A phenylalanine in a loop stands out at this otherwise largely helical site on a four-helix bundle copper-binding protein from Cyclobacteriaceae. A 91-residue minibinder meets the site with its first and third helices.

Target sequence: MKRNELIIKLQECANACFHCADACLHEKDVSHMATCIQTDQVCGSVCLTTSKVLSGTFKEVDDLIKYCAKICGICAEECGKHAHDHCQACAKSCQSCKEACHAYLNN

Starting binder sequence: ESFLELIEKYVNQIQEKANEIMEELSGDPNAEERIASEFTKLFFDLLEEVEAEEVSEEQKEILIQLIKDVLKPIYQQNIKIIRREEEEKNQ

Modelled complex:
């Protein structure tokens, strides 16, 4: 996984997470979606920060990417609990991003 | 304490403190007005903690960027939740 490819994956994941959080606010069961909403926001934000750091000149980025992979896994698990289409799509995006983070770290 | 552990610490603190703020504001008729001041205080408290960390200046910059990027969407979504609940209550 090249750095630029990971940056794209992070941005796509951030967008999927933020979209899912917003879509959860329009569900009838919004109070039951609170954990999903917050998990989406945190994961999306961490992906966004990671993409910004990788786009800059900072060279010691591995710990941030390791954390990003961890939070993507947590988000994929949380979103995967919910049957809504936007939750399932977000879970798939988070799983793909976690795998991209690991692929980058293993280079 | 590794930098990975420090990142985890700050992200967990943001979530825990944000949840505490929202619990204190539950049922408060001025919640929408007060949420801004509560989250602003949390932000500056976290920045003060980062300044005290024994890490490189570049690592502090990552933590500050992380705090900004994590805290703002949590704040914005919690405002939306407050407004949604007020609308449902008035229906």
């Amino acid at each position: 996984m090249k750095r630029n490819e990971l940056i794209i994956k992070l941005q796509e994941c951030a967008n999927a997470c933020f979209h899912c959080a917003d879509a959860c606010l329009h569900e009838k069961d919004v109070s039951h979606m609170a954990t999903c909403i917050q998990t989406d926001q945190v994961c999306g934000s961490v992906c966004l920060t990671t993409s910004k750091v990788l786009s800059g000149t900072f060279k010691e980025v591995d710990d941030l990417i390791k954390y990003c992979a961890k939070i993507c896994g947590i988000c994929a698990e949380e979103c995967g609990k919910h049957a809504h289409d936007h939750c399932q799509a977000c879970a798939k995006s988070c799983q793909s991003c976690k795998e991209a983070c690991h692929a980058y770290l293993n280079n | 304490e590794s930098f990975l552990e420090l990142i985890e610490k700050y992200v967990n603190q943001i979530q825990e403190k944000a949840n505490e703020i929202m619990e204190e504001l539950s049922g408060d008729p001025n919640a929408e007005e007060r949420i801004a001041s509560e989250f602003t205080k949390l932000f500056f408290d976290l920045l003060e903690e980062v300044e005290a960390e024994e890490v490189s200046e570049e690592q502090k910059e990552i933590l500050i960027q992380l705090i900004k990027d994590v805290l703002k969407p949590i704040y914005q979504q919690n405002i939306k939740i407050i407004r949604r609940e007020e609308e449902e209550k008035n229906q």

All structures here are computed, and every effect on binding is a prediction drawn from a model's scoring of the interface, not a measurement. Each round makes substitutions in the parent, meaning the best binder so far.

## Round 1: Position 4

What follows from changing leucine 4 to isoleucine in helix 1?

The variant is about level by the score, so the parent stays. Leu4 lies against target Asp63, Lys66 and Tyr67, with a backbone hydrogen bond to Asp63. Ile4, which branches nearer the backbone, gives up that bond and the tyrosine contact, apparently at little cost.

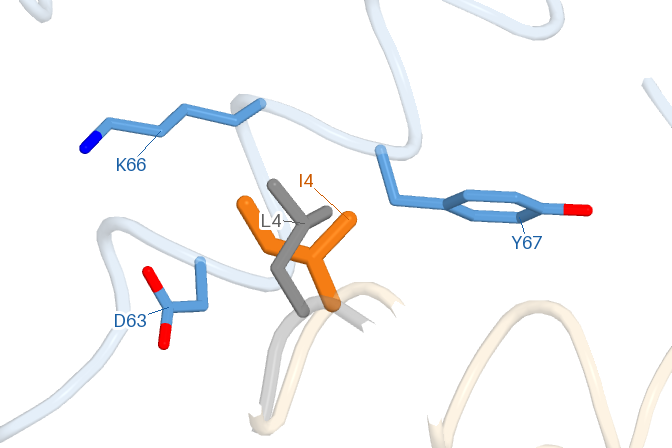
Leucine 4 to isoleucine beside target Asp63, Lys66 and Tyr67, with the old side chain gray, the new one orange and target residues blue. These views use one predicted model apiece and draw its polar contacts as dashes; the description keeps to bonds found in a majority of the models.

## Round 2: Position 81

Does changing isoleucine 81 to valine in helix 3 matter?

By the score it hardly does, and the parent is kept. Ile81 touches target Leu25, whereas valine, one carbon smaller, finds no lasting partner. That hydrophobic contact seems dispensable.

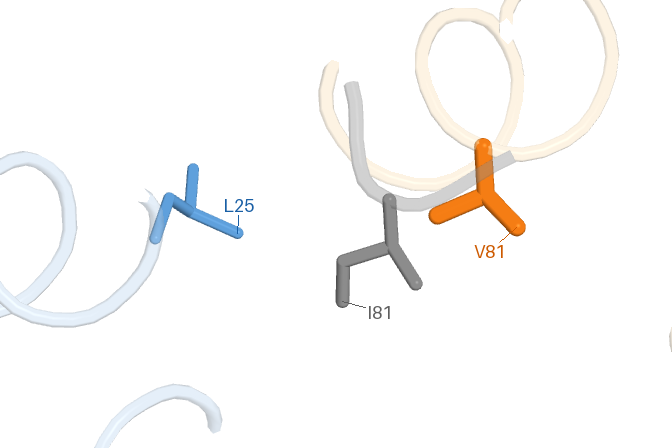
Isoleucine 81 to valine near target Leu25.

## Round 3: Positions 15 and 66

How does the binder fare with glutamine 15 to alanine in helix 1 and leucine 66 to methionine in helix 3?

It scores much like the parent, and neither substitution is retained. Ala15 loses glutamine's hydrogen bond to target Gln38 and its contact with target Val42, but binder Asn19 now bonds to Gln38, perhaps compensating. Met66 offers target Val46 and Thr49 a nonpolar surface, as leucine does.

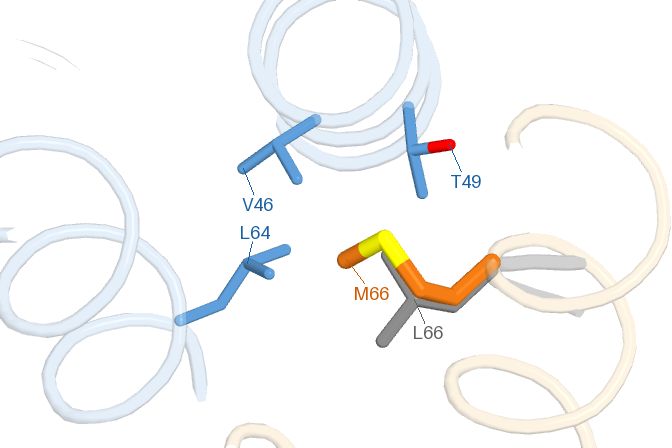
Leucine 66 to methionine among target Val46, Thr49 and Leu64.

## Round 4: Positions 8 and 80

What comes of pairing glutamate 8 to asparagine in helix 1 with lysine 80 to arginine in helix 3?

The score is essentially unchanged, and the parent stands. Asn8 still rests on target Tyr67, while a neutral hydrogen bond replaces the salt bridge to target Lys70. Arg80 preserves the salt bridge to target Asp22 but loses touch with target Leu25. Both charged target residues keep a polar partner, which may explain the tolerance.

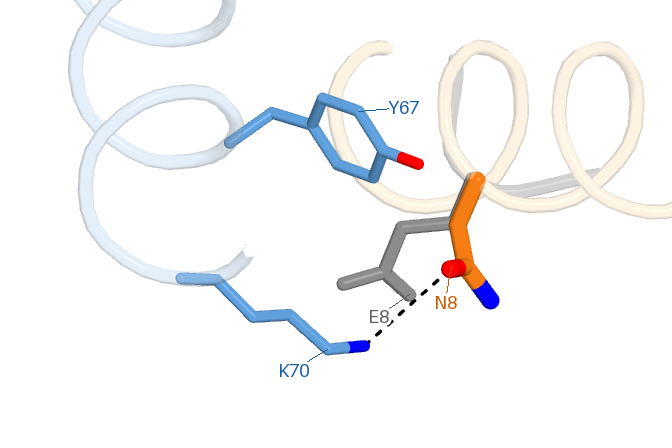
Glutamate 8 to asparagine beside target Tyr67 and Lys70.

## Round 5: Positions 4 and 74

What is the effect of leucine 4 to phenylalanine in helix 1 together with isoleucine 74 to phenylalanine in helix 3?

This design is superior by the score and becomes the parent. Phe4 keeps leucine's contacts with target Asp63, Lys66 and Tyr67. Where Ile74 only grazes target Gln41 and Val42, the larger Phe74 settles against target Gln38 and Val42. Binder Asn19 also gains a hydrogen bond to Gln38, and binder Gln65 reaches target Lys52. Fuller packing at 74 is a plausible cause, but neither substitution is tested alone.

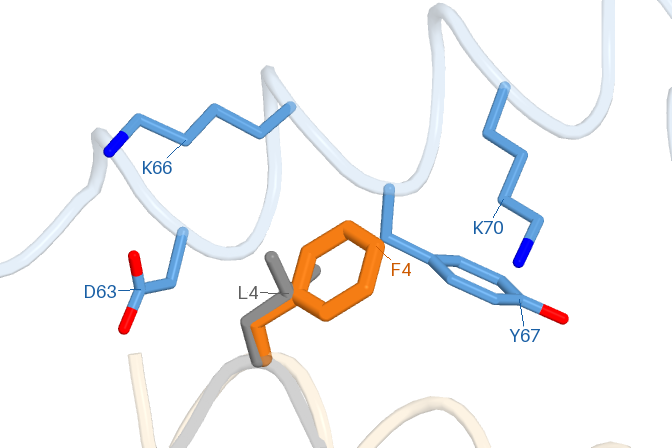
Leucine 4 to phenylalanine with target Asp63, Lys66, Tyr67 and Lys70.

## Round 6: Position 76

Does changing glutamine 76 to serine in helix 3 matter?

Yes: the variant is far inferior by the score and is dropped. Neither side chain holds a steady contact with the target, so local contacts do not explain this. The binder shifts, with its Phe3 leaving target Asp63 and its Phe4 losing both the backbone bond to Asp63 and contact with target Lys66. Serine favors helices less than glutamine does, so an indirect effect through helix 3 is possible.

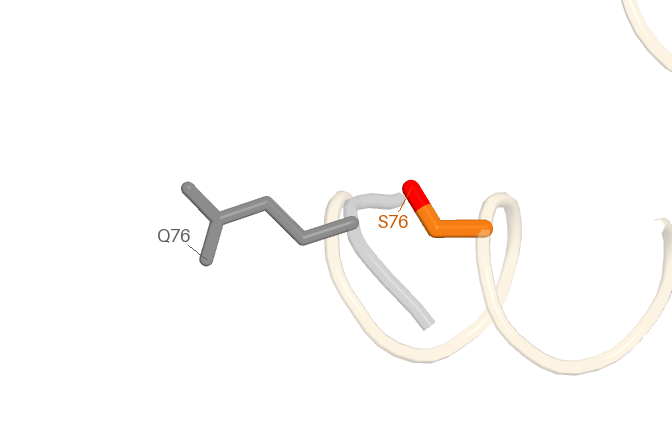
Glutamine 76 to serine, with no target residue near enough to draw.

## Round 7: Position 7

How does isoleucine 7 to leucine in helix 1 compare with the parent?

The two are roughly tied by the score, and isoleucine stays. Leu7 no longer touches target Asp63 but still meets target Leu64 and Tyr67. Either isomer seems to suit this hydrophobic patch.

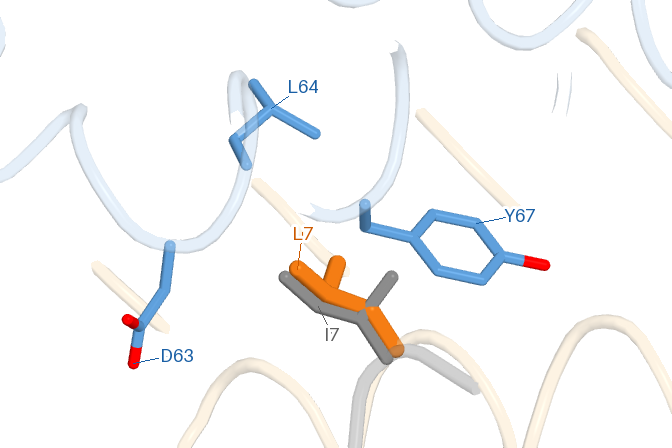
Isoleucine 7 to leucine beside target Asp63, Leu64 and Tyr67.

## Round 8: Position 70

What happens on changing valine 70 to serine in helix 3?

By the score the result is inferior by a wide margin, so valine remains. Val70 sits against target Ser45, and Ser70 hydrogen-bonds to it instead. Binder Phe3 and Phe4 also rearrange, losing the same contacts as in round 6. The new bond may be a poor exchange for nonpolar packing, or serine may unsettle the helix.

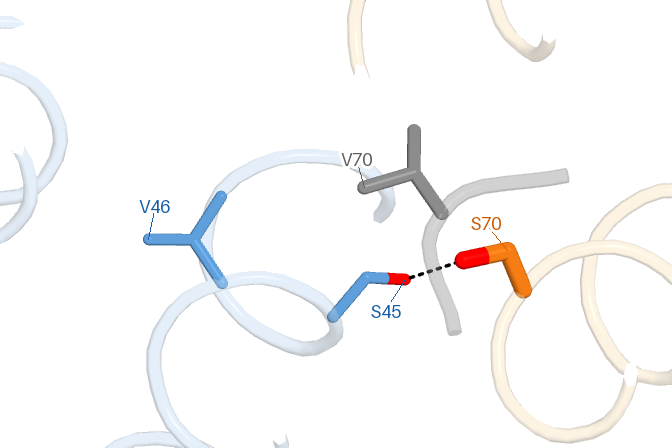
Valine 70 to serine next to target Ser45 and Val46.

## Round 9: Positions 61 and 62

Where do glutamate 61 to isoleucine and isoleucine 62 to arginine, both in helix 3, leave the design?

They leave it far inferior by the score, and both are discarded. In the parent, Glu61 leans on target Phe58, the loop phenylalanine, and Ile62 on target Val53 and Phe58. The variant cannot be placed reliably on the target, so its contacts are unknown. A charged arginine facing that hydrophobic patch is a reasonable suspect, though Ile61 could contribute.

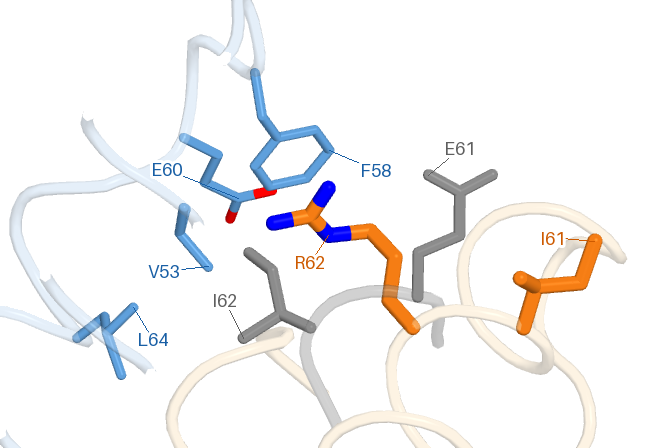
Isoleucine 62 to arginine and glutamate 61 to isoleucine, with target Val53, Phe58, Glu60 and Leu64.

## Round 10: Positions 68 and 84

What do lysine 68 to glutamine and arginine 84 to isoleucine do in helix 3?

They make no appreciable difference to the score, and the parent carries on. Position 68 has no persistent target partner in either form. Arg84 hydrogen-bonds to the backbone of target Leu25 and Glu27 and touches target Val30, while Ile84 merely brushes Leu25. Those peripheral bonds appear to add little.

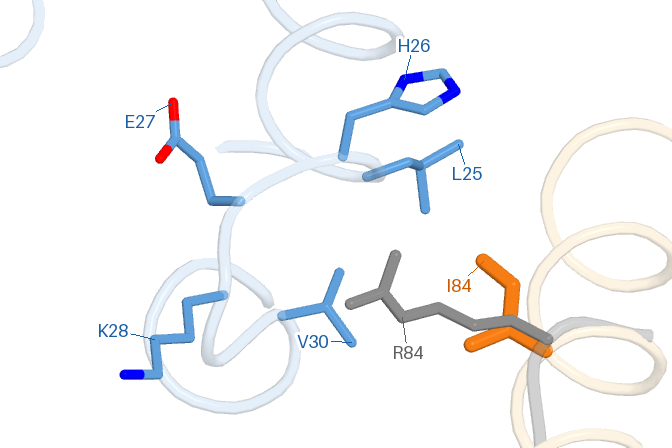
Arginine 84 to isoleucine near target Leu25, His26, Glu27, Lys28 and Val30.

## Round 11: Position 73

What follows from changing proline 73 to glutamine in helix 3?

The score rates it superior, and Gln73 joins Phe4 and Phe74 in the new parent. Proline and glutamine both contact target Phe18, so the gains lie nearby: binder Phe74 reaches target Gln41, and binder Gln77 hydrogen-bonds to Gln41 and touches target Ile37. Proline lacks the backbone hydrogen used in helical bonding, so replacing it may let the helix sit more evenly against the target.

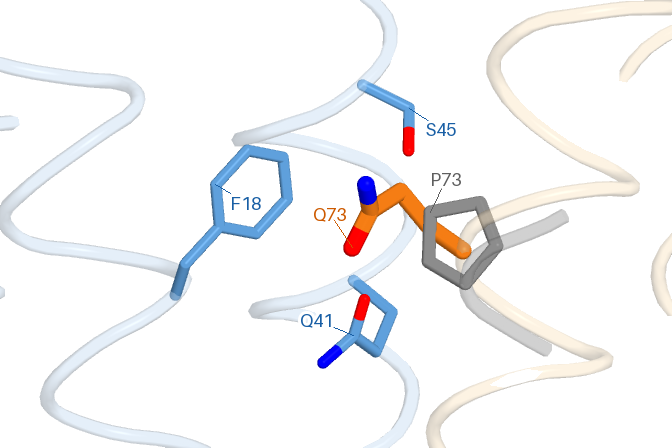
Proline 73 to glutamine with target Phe18, Gln41 and Ser45.

## Round 12: Position 74

How does the binder respond to phenylalanine 74 to methionine in helix 3?

Its score is about the same, and Phe74 is kept. The ring covers target Gln38, Gln41 and Val42, while methionine retains only Gln38. Binder Gln15 gains a hydrogen bond to Gln38 and binder Gln73 reaches Gln41, possibly offsetting the loss. An aromatic ring does not seem essential here.

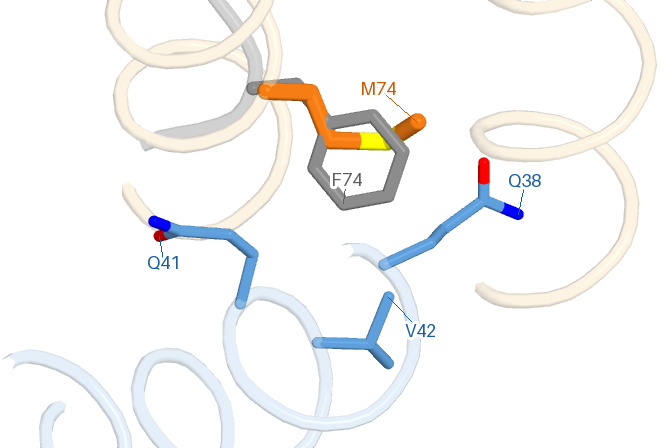
Phenylalanine 74 to methionine beside target Gln38, Gln41 and Val42.

## Round 13: Positions 61 and 88

What results from glutamate 61 to glutamine plus glutamate 88 to arginine in helix 3?

The pair is neutral by the score and is not carried forward. Gln61 rests on target Phe58 just as glutamate does, and neither residue at 88 engages the target steadily. The negative charge at 61 looks unnecessary, which makes its loss an unlikely explanation for round 9.

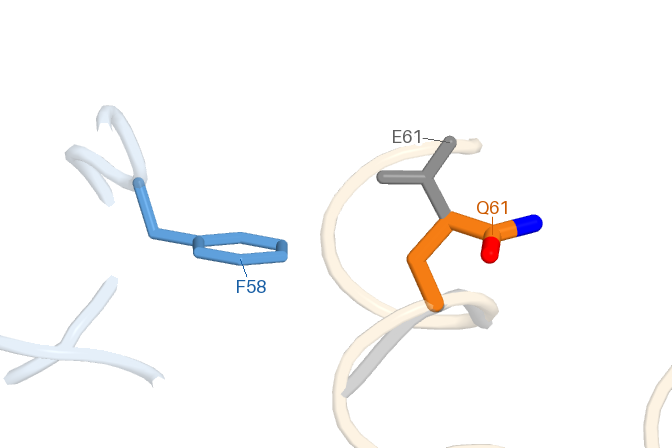
Glutamate 61 to glutamine next to target Phe58.

## Round 14: Positions 62 and 65

How do isoleucine 62 to lysine and glutamine 65 to methionine fare together in helix 3?

The combination is inferior by the score, so the parent holds. Ile62 nestles among target Val53, Phe58 and Leu64. Lys62 keeps Val53 and Phe58 and hydrogen-bonds to the backbone of target Glu60, but loses Leu64. Met65 adds target Lys52 and Phe58 to glutamine's contact with target Thr49. Together with round 9, this suggests that positive charge at 62 suits the hydrophobic patch poorly, although neither round isolates it.

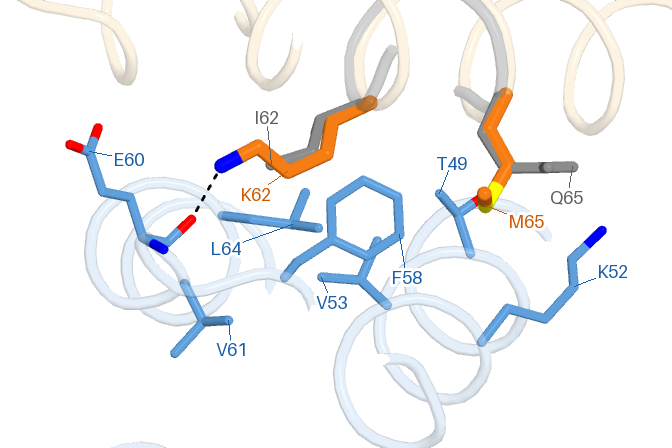
Isoleucine 62 to lysine and glutamine 65 to methionine, with target residues including Thr49, Lys52, Val53, Phe58, Glu60 and Leu64.

## Round 15: Position 59

What is the effect of glutamine 59 to histidine, early in helix 3?

The score barely moves, and glutamine stays. Gln59 both lies against target Glu60 and hydrogen-bonds to it, whereas His59 keeps only the bond. Binder Ser56 and Glu58 also lose contacts with Glu60, suggesting that this polar network has some slack.

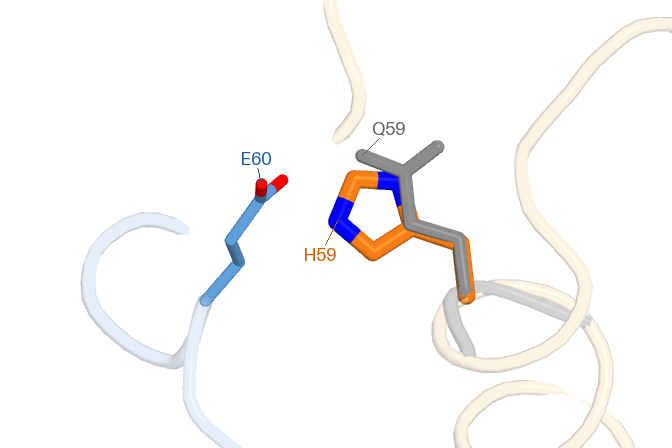
Glutamine 59 to histidine beside target Glu60.

## Round 16: Position 77

Does changing glutamine 77 to asparagine in helix 3 make a difference?

By the score it is on a par with the parent, which is retained. The shorter amide still touches and hydrogen-bonds to target Gln41 but no longer reaches target Leu25 or Ile37. Keeping the polar contact may be enough.

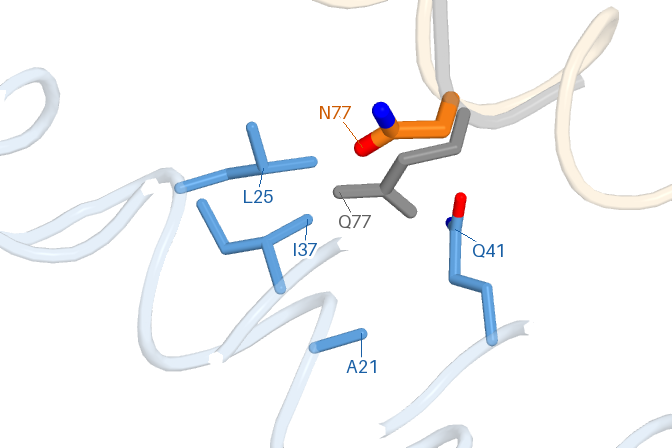
Glutamine 77 to asparagine among target Ala21, Leu25, Ile37 and Gln41.

## Round 17: Positions 77 and 88

What if glutamine 77 to asparagine comes with glutamate 88 to arginine, further along helix 3?

The design is neither superior nor inferior by the score, and the parent stays. Asn77 again holds target Gln41 while giving up target Leu25 and Ile37, and binder Arg84 also leaves Leu25. Arg88, like glutamate, has no stable target contact, which may be why reversing the charge does so little.

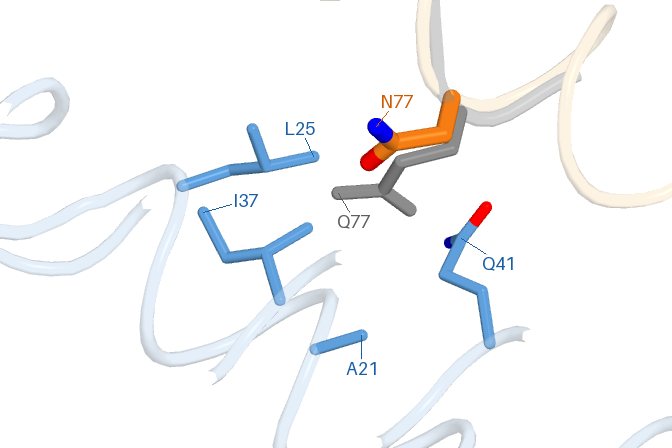
Glutamine 77 to asparagine, drawn with target Ala21, Leu25, Ile37 and Gln41.

## The best design and its lessons

The best design is the parent from round 11, carrying leucine 4 to phenylalanine, proline 73 to glutamine and isoleucine 74 to phenylalanine. It is superior to the start by the score, and its interface is predicted with confidence.

Final binder sequence: ESFFELIEKYVNQIQEKANEIMEELSGDPNAEERIASEFTKLFFDLLEEVEAEEVSEEQKEILIQLIKDVLKQFYQQNIKIIRREEEEKNQ

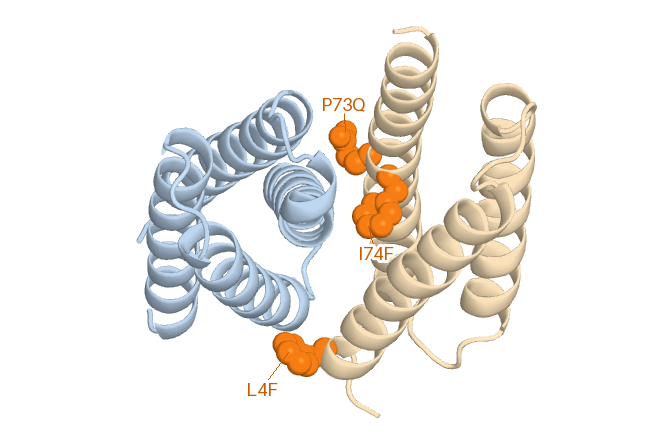
The whole final complex, with the target pale blue, the binder pale orange and side chains that differ from the start as orange spheres.

The predictions favor a binder with nonpolar side chains along the center of the interface. In helix 3, Ile62 meets target Val53, Phe58 and Leu64, leucine or methionine at 66 covers target Val46 and Thr49, and Val70 rests on target Ser45. Glutamine is preferred to proline at 73, and phenylalanine or methionine serves at 74. In helix 1, hydrophobic residues at 4, 7 and 11 gather around target Tyr67, with some freedom of shape at 4 and 7.

Polar partners flank this strip: binder positions 8, 59, 77 and 80 meet target Lys70, Glu60, Gln41 and Asp22 respectively, and each accepts an alternative that keeps a polar link. Binder Asp69 forms a salt bridge with target Lys52 but, like Val11, is untested. Binder positions 68, 81, 84 and 88 appear forgiving.

The predictions disfavor serine at 70, despite its hydrogen bond, and serine at 76, despite its lack of steady target contact. They also argue against lysine or arginine at 62, though that evidence comes only from paired substitutions.